# Editing a nanobody against ribosomal protein uS17

The binder covered a patch of strands and adjoining loops, where small valine, threonine and glycine residues lay among charged side chains. This surface belonged to small ribosomal subunit protein uS17 from the PVC group of bacteria. All structures and binding effects described here were computed, not measured.

Target sequence: MAQATETTTGRGPLVGTMTGVVTSDKRDKTRTVEVNYSVKHEKYGKYLRRSTRYQVHDEKNEAKLGDTVQIARCRPLSKTKTFRLVKVVETKTL

Starting nanobody: QVQLVESGGGLVQAEGSLRLSCLVSGDISYALFMGWYRQAPGKQREFVARILFSGLTDYADSVRGRFTISKDNSKKTLYLQMGSLQPEDTAVYYCRLRDYNSYWGQGTQVTVSS

A model of the two together, with the target as the first chain:
Amino acid sequence: MAQATETTTGRGPLVGTMTGVVTSDKRDKTRTVEVNYSVKHEKYGKYLRRSTRYQVHDEKNEAKLGDTVQIARCRPLSKTKTFRLVKVVETKTL
Amino acid sequence: QVQLVESGGGLVQAEGSLRLSCLVSGDISYALFMGWYRQAPGKQREFVARILFSGLTDYADSVRGRFTISKDNSKKTLYLQMGSLQPEDTAVYYCRLRDYNSYWGQGTQVTVSS
């Protein structure tokens, strides 16, 4: 269970994490991460699978192309960069 | 519980081709990715290829241009088309599905003779 203090007191990153795969590591301190999720079809209750790519801040350039990572929302660092790297869960080679 | 079963391995001559299949007992459309790994005797398991939910693919440098990964969600099957095979490609090949957990098949032996 995440600590309750991670749930948003004051100015800080949003709490909550998602798991995704790094699809680009070409930019300094920025990674593109693909996250997939399910959306329930309102009419019939059938689930649909979708994906979104996020621009993720990686201050130390830790995540590399192909890594599985956890990311969390943060205050916007730029127009398109509203997530940060929490950790590398698994490298591509593992 | 998800089960993965590889097939299509065997003995093939150098420069030959082989197609591996991986049948999954559950829906594969949820996976973050599916992939192929291999383990040669005395070596650690290594990444070969993977395909993301979006269809994006990635390959180990040693196989890029020779191997092609694909999937068919309706048949719940992952494929690896292997071309220009070399003796160094000899290994047990494992199918993997990554979701919240990682699921592995039992492996299929590929042996490339010179």
């Amino acid at each position: 269970m995440a600590q309750a203090t991670e749930t948003t007191t004051g100015r800080g990153p949003l709490v909550g994490t998602m798991t995704g795969v790094v699809t680009s590591d070409k930019r300094d301190k920025t990674r593109t991460v693909e996250v997939n999720y399910s959306v329930k079809h309102e009419k019939y209750g059938k689930y649909l699978r979708r994906s979104t790519r996020y621009q993720v801040h990686d201050e130390k350039n830790e995540a590399k192309l192909g890594d599985t990572v956890q990311i969390a929302r943060c205050r916007p660092l730029s127009k398109t960069k509203t997530f940060r790297l929490v950790k590398v869960v698994e490298t591509k080679t593992l | 519980q998800v089960q993965l079963v590889e097939s299509g391995g065997g003995l093939v001559q150098a420069e030959g081709s082989l197609r591996l299949s991986c049948l999954v007992s559950g829906d594969i459309s949820y996976a973050l990715f599916m992939g192929w790994y291999r383990q040669a005797p005395g070596k650690q398991r290594e990444f070969v290829a993977r395909i993301l939910f979006s269809g994006l693919t990635d390959y180990a440098d040693s196989v890029r241009g020779r191997f092609t990964i694909s999937k068919d969600n309706s048949k719940k099957t992952l494929y690896l088309q292997m071309g220009s095979l070399q003796p160094e490609d000899t290994a047990v090949y494992y199918c993997r599905l990554r979701d919240y957990n990682s699921y592995w098949g039992q492996g299929t032996q590929v042996t490339v003779s010179s």

Residues are numbered sequentially along each chain, not by an antibody scheme. Each variant was made from, and compared with, the best design so far, called the baseline.

## Leucine 56 to phenylalanine

In the binder's CDR2 loop, Leu56 rested against target Thr23. With phenylalanine there, the design ranked worse and the edit was dropped. The ring found no steady contact, perhaps because it suited this spot less well than a flexible leucine.

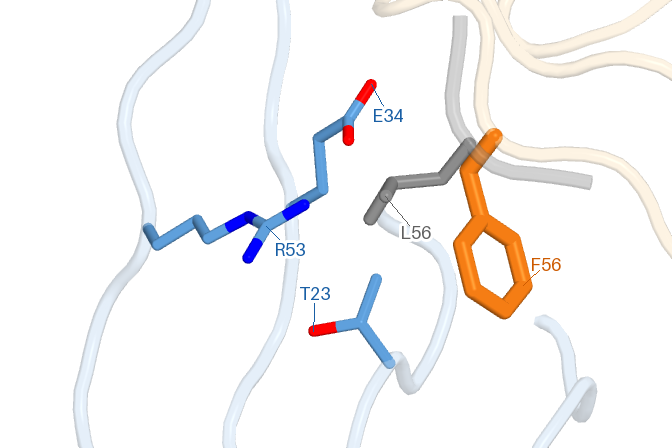
Leucine 56 to phenylalanine near target Thr23, Glu34 and Arg53, with the old side chain gray, the new one orange and target residues blue. Each close-up shows one of several predicted models, with close polar atoms joined by dashes; the text goes by what most predictions agree on, which may be fewer bonds.

## Tyrosine 100 to asparagine

Tyr100, in the binder's CDR3, had no lasting contact with the target. Predicted affinity increased with asparagine, and this variant became the baseline. Asn100 made no steady contact either, so the contacts left the gain unexplained.

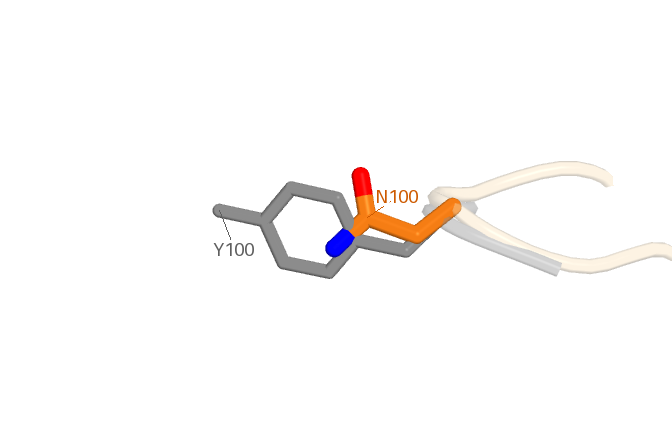
Tyrosine 100 to asparagine, with no target residue close enough to draw.

## Leucine 32 to asparagine and serine 54 to asparagine

Binder Leu32, in CDR1, lay against target Thr19, while Ser54, in CDR2, hydrogen-bonded to target Glu34 and Arg53. The pair ranked far worse and was discarded. No reliable binding arrangement emerged; lost nonpolar packing, crowding at position 54, or both could have been responsible.

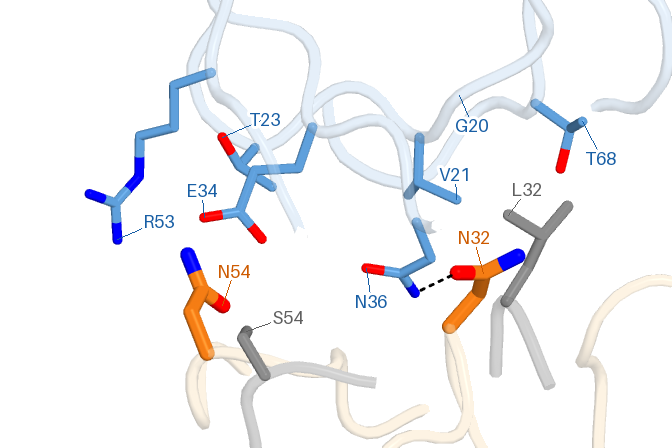
Leucine 32 and serine 54 to asparagine, among target residues including Val21, Glu34, Asn36 and Arg53.

## Tyrosine 30 to phenylalanine and serine 54 to histidine

In CDR1, binder Tyr30 leaned on target Arg49 and hydrogen-bonded through its backbone to that residue and Asn36. Ser54 bonded to target Glu34 and Arg53. Predicted affinity fell sharply, and the baseline stood. The binder's placement became uncertain. Histidine's bulk seemed a likelier cause than the missing tyrosine hydroxyl, though the edits were not separated.

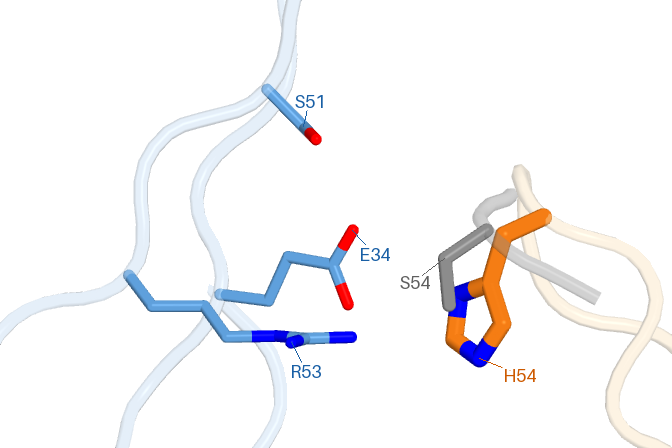
Serine 54 to histidine beside target Glu34, Ser51 and Arg53.

## Arginine 98 to phenylalanine

Arg98 of the binder's CDR3 only grazed target Thr68, Val89 and Glu90. The modelled interface improved, and phenylalanine was carried forward. The binder shifted, Phe98 settled against target Thr19 and Thr68, and Asn100 gained a hydrogen bond to that same Thr19. Threonines offer methyl groups, which probably suited a ring better than a charged side chain.

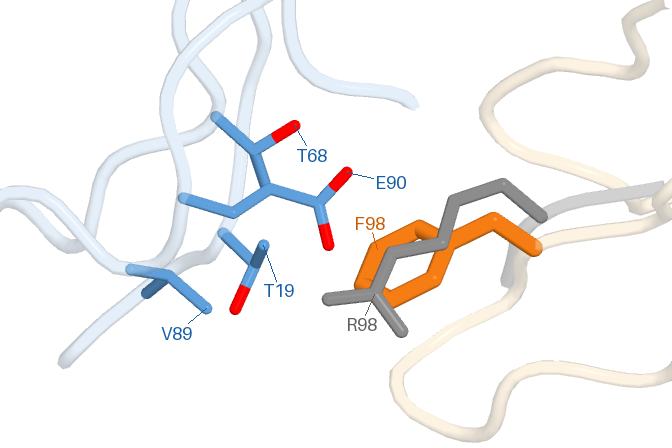
Arginine 98 to phenylalanine with target Thr19, Thr68, Val89 and Glu90.

## Tyrosine 30 to lysine

Binder Tyr30 provided packing against target Arg49 and backbone bonds to Asn36 and Arg49. The lysine variant was predicted to bind far worse and was rejected. Lys30 hardly reached the arginine, and although neighboring backbone groups bonded to it instead, binder Leu32, Leu52 and Phe98 lost packing contacts. An aromatic ring was probably a better partner for arginine than another positive charge.

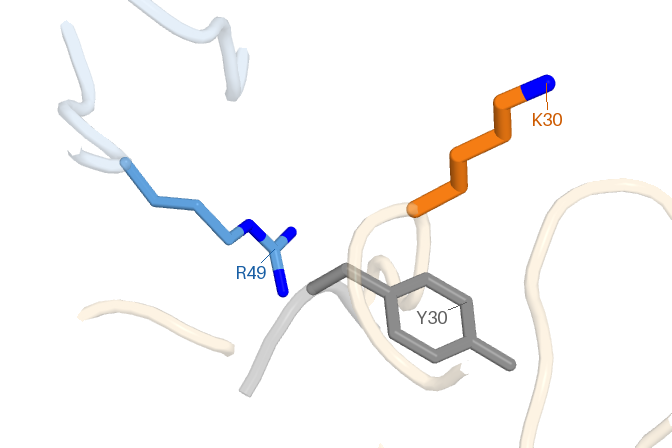
Tyrosine 30 to lysine at target Arg49, with the old binder laid onto the new pose.

## Serine 54 to glycine and phenylalanine 98 to tyrosine

Binder Ser54 held target Glu34 through both backbone and side chain, and Phe98 covered target Thr19 and Thr68. The modelled interface deteriorated greatly, so neither edit was kept. In a shifted pose, Gly54 only brushed Glu34, and Tyr98 kept Thr68 but lost Thr19. Either loss could have mattered.

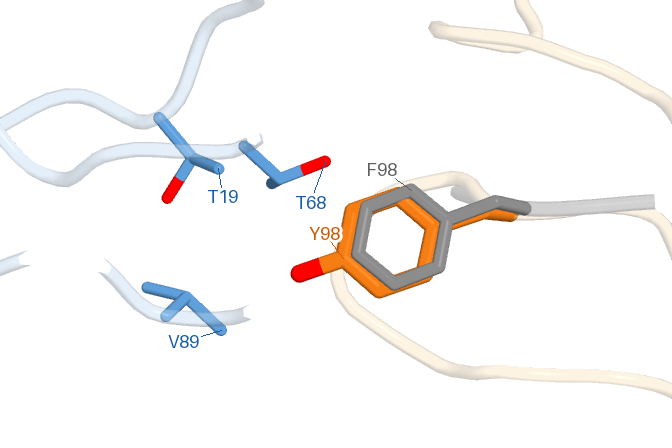
Phenylalanine 98 to tyrosine near target Thr19, Thr68 and Val89.

## Phenylalanine 33 to leucine

The ring of Phe33, in the binder's CDR1, sat on target Val21. Leucine ranked far worse and was set aside. No dependable pose was found, suggesting that this nonpolar spot needed the ring's size or shape as well as its hydrophobicity.

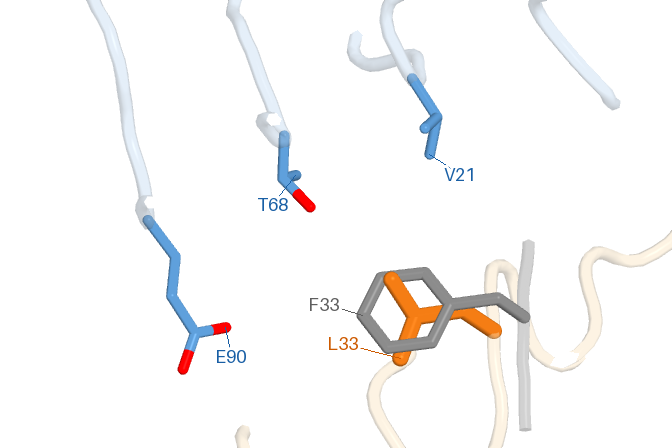
Phenylalanine 33 to leucine with target Val21, Thr68 and Glu90.

## Tyrosine 30 to serine and leucine 56 to arginine

Binder Tyr30 engaged target Asn36 and Arg49, and Leu56 touched target Thr23. Predicted affinity was much lower, leaving the baseline unchanged. The binder moved, Ser30 scarcely met its former partners, and Asp58 lost its salt bridge to target Lys92. Arg56 still reached Thr23 but lay close to target Arg53, so repulsion may have compounded the loss of the ring.

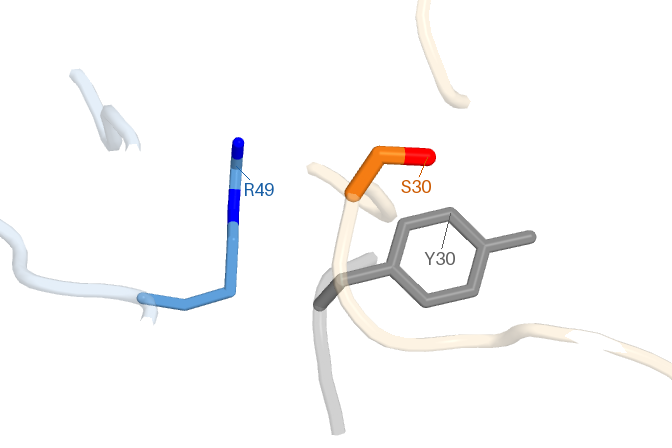
Tyrosine 30 to serine at target Arg49, with the old binder laid onto the new pose.

## Arginine 96 to lysine

Arg96, in the binder's CDR3, formed a salt bridge with target Glu90. Predicted affinity decreased with lysine, and arginine stayed. Lys96 kept the bridge, so the contacts did not explain the drop; arginine's broader charged group may have fitted the carboxylate better.

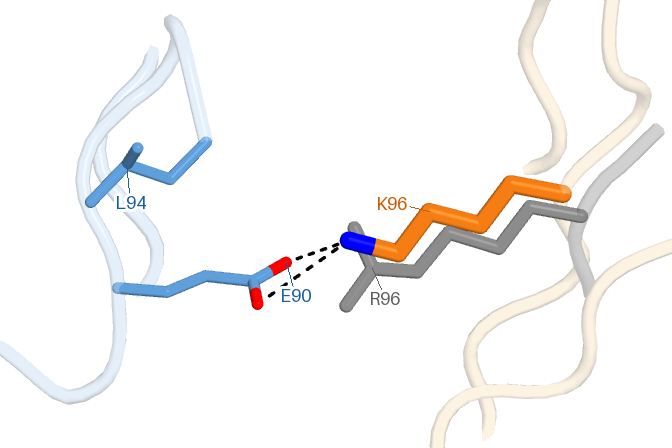
Arginine 96 to lysine near target Glu90 and Leu94.

## Tyrosine 30 to phenylalanine and leucine 56 to phenylalanine

Binder Tyr30 met target Asn36 and Arg49, while Leu56 lay on target Thr23. This combination ranked worse and was not adopted. Both phenylalanines preserved the old contacts, leaving no obvious cause. Phe56 alone had ranked worse earlier, so it might have accounted for the decline.

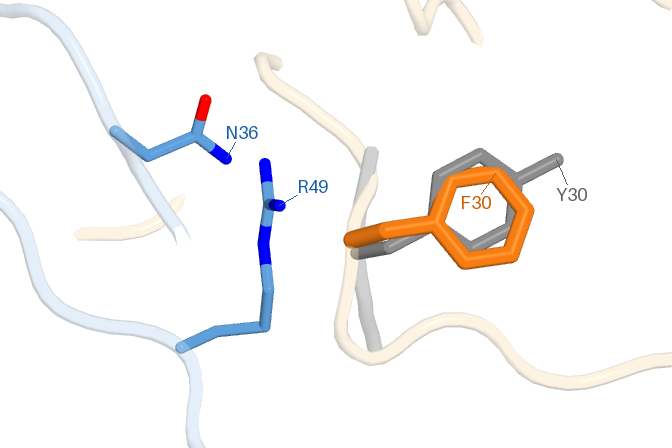
Tyrosine 30 to phenylalanine beside target Asn36 and Arg49.

## Leucine 52 to phenylalanine and leucine 56 to arginine

These binder CDR2 leucines lay against the target's strands, Leu52 on Val21 and Glu34, and Leu56 on Thr23. The variant was predicted to bind much worse and was abandoned. Its position on the target was unresolved. Crowding by Phe52 and repulsion between Arg56 and target Arg53 were both plausible causes.

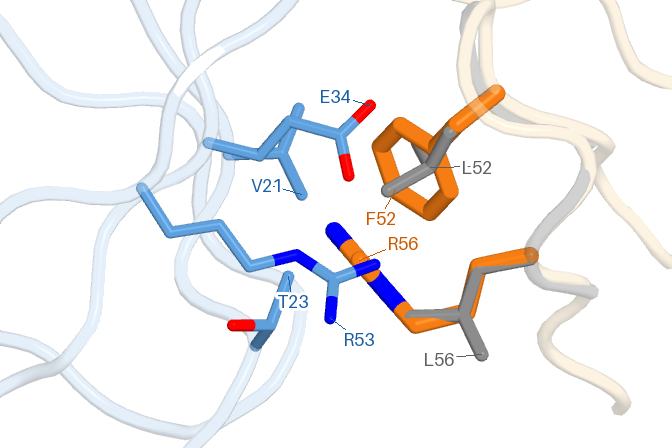
Leucine 52 to phenylalanine and leucine 56 to arginine, laid onto the earlier design's pose, near target Val21, Thr23, Glu34 and Arg53.

## Aspartate 58 to leucine

Asp58, in the binder's CDR2, paired with the charge of target Lys92. The modelled interface deteriorated, and the edit was dropped. Leu58 touched target Leu65, while binder Arg50 lost its packing on target Gly66 and formed a salt bridge with Glu90. These new contacts apparently did not repay what was lost.

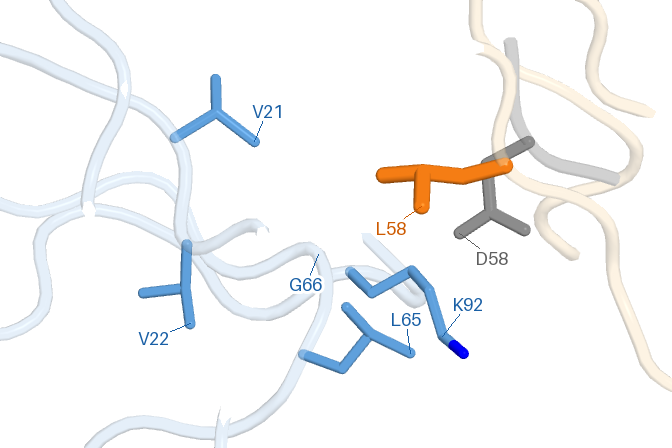
Aspartate 58 to leucine among target residues including Leu65, Gly66 and Lys92.

## Arginine 96 to phenylalanine

Binder Arg96 supplied the salt bridge to target Glu90. With phenylalanine, predicted affinity dropped steeply, and the baseline remained. The model gave no trustworthy pose, probably because a neutral ring could not partner the glutamate.

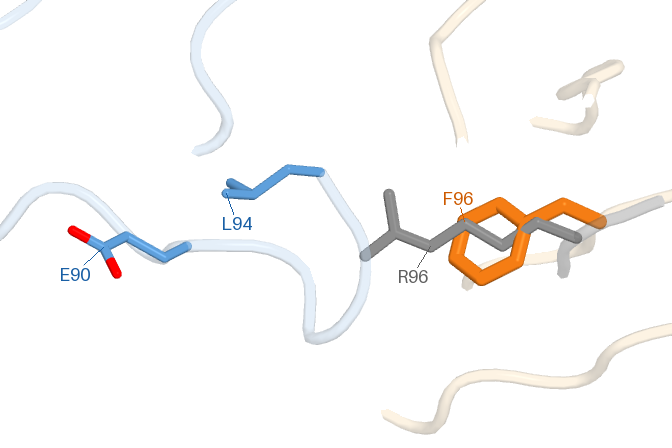
Arginine 96 to phenylalanine near target Glu90 and Leu94.

## Phenylalanine 53 to leucine

Phe53, in the binder's CDR2, nestled against target Asn36, Arg49, Arg50 and Ser51. The leucine variant ranked worse and went no further. Leu53 touched the same residues in a shifted pose, but a flat ring may have covered this stretch more fully.

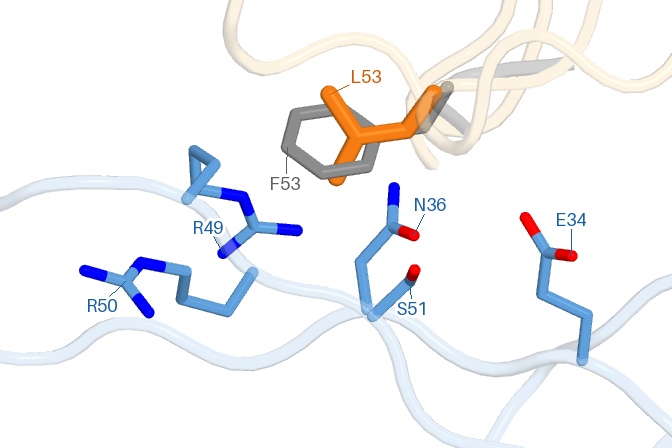
Phenylalanine 53 to leucine with target Glu34, Asn36, Arg49, Arg50 and Ser51.

## Serine 54 to asparagine and arginine 96 to threonine

Each of these binder residues held a target glutamate: Ser54 hydrogen-bonded to Glu34, and Arg96 paired with Glu90. Predicted affinity was far lower, and both edits were rejected. No convincing arrangement remained, plausibly because both polar attachments were disturbed at once.

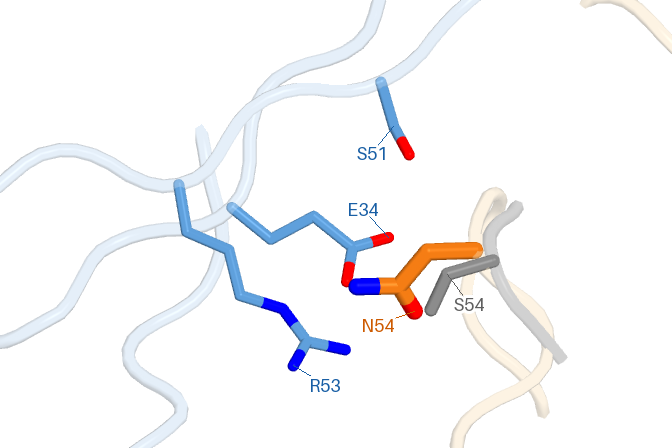
Serine 54 to asparagine, laid onto the earlier design's pose, near target Glu34, Ser51 and Arg53.

## Serine 54 to threonine

Binder Ser54 bonded to target Glu34 through its backbone and its hydroxyl, a group threonine also carries. The variant ranked far worse, so serine stayed. The binder had no well-defined pose. That an added methyl group was enough suggested a tight space or a strict backbone geometry.

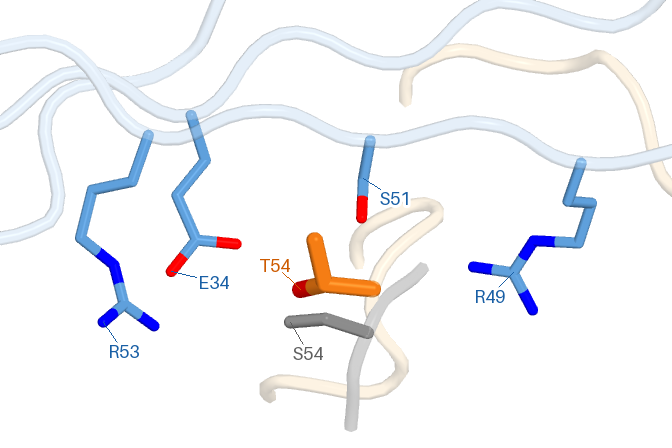
Serine 54 to threonine among target Glu34, Arg49, Ser51 and Arg53.

## Arginine 50 to glutamine and aspartate 58 to methionine

Binder Arg50, in CDR2, lay against target Gly66 and hydrogen-bonded to its backbone, while Asp58 formed the salt bridge with target Lys92. Predicted affinity was higher, and the pair entered the baseline.

In a shifted pose, Gln50 kept the bond to Gly66 and also bonded to and lay against Lys92. Met58 rested on target Thr23 and Gly66. Binder Leu32, Phe33 and framework Phe47 gained contacts with target Asn36, Lys92 and Leu94, respectively. A neutral glutamine may have accommodated the lysine and made the salt bridge dispensable, but neither edit was tested alone.

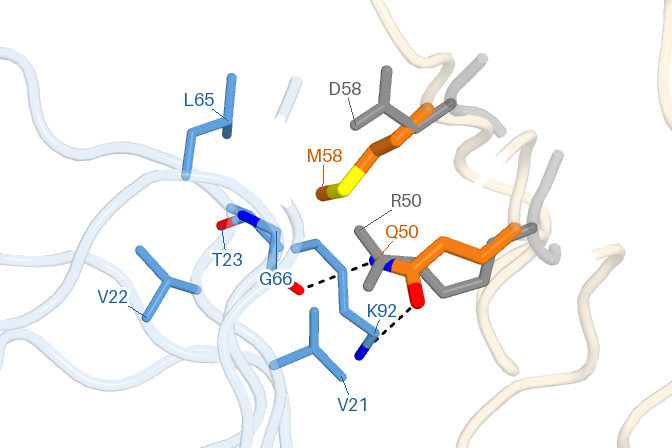
Arginine 50 to glutamine and aspartate 58 to methionine, with target residues including Thr23, Gly66 and Lys92.

## Phenylalanine 33 to leucine on the updated baseline

Binder Phe33 now touched both Val21 and Lys92 of the target. The modelled interface deteriorated severely, and phenylalanine was retained. Leu33 kept only Val21; as the binder shifted, Gln50 lost its bond to target Lys92 and Phe47 left target Leu94. The ring seemed to support its neighbors' contacts as well as its own.

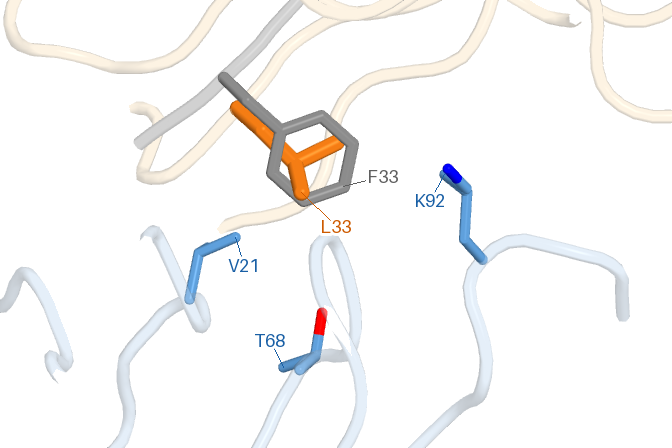
Phenylalanine 33 to leucine near target Val21, Thr68 and Lys92.

## The final design

The best design carried arginine 50 to glutamine, aspartate 58 to methionine, arginine 98 to phenylalanine and tyrosine 100 to asparagine. It ranked far better than the start, and its interface was predicted with confidence.

Final nanobody: QVQLVESGGGLVQAEGSLRLSCLVSGDISYALFMGWYRQAPGKQREFVAQILFSGLTMYADSVRGRFTISKDNSKKTLYLQMGSLQPEDTAVYYCRLFDNNSYWGQGTQVTVSS

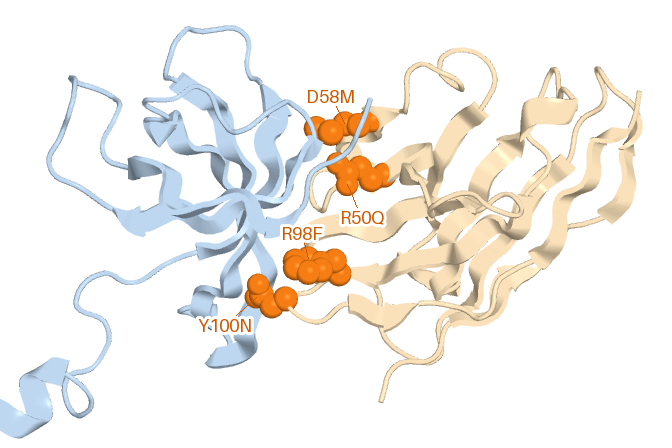
The final complex, with the target pale blue, the binder pale orange and side chains that differ from the start as orange spheres.

## What this target wants from a binder

The predictions favored aromatic binder residues at several sites: Tyr30 on target Arg49, Phe33 between target Val21 and Lys92, Phe53 along target Asn36 and Arg49 to Ser51, and Phe98 on target Thr19 and Thr68. Binder leucines 32, 52 and 56 completed the packing on the strands, although the first two were changed only in paired edits.

Among polar contacts, the models preferred binder Ser54 at target Glu34 and Arg96 at target Glu90, where even threonine and lysine, respectively, ranked worse. They also favored Gln50 together with Met58 around target Gly66 and Lys92, and Asn100, which came to bond with target Thr19.

The predictions argued against replacing the rings at binder positions 30, 33 and 53 with nonaromatic side chains, enlarging residue 56, or placing leucine alone at 58. Variants that brought positive charge near target Arg49 or Arg53 fared poorly, as did every variant that altered Ser54.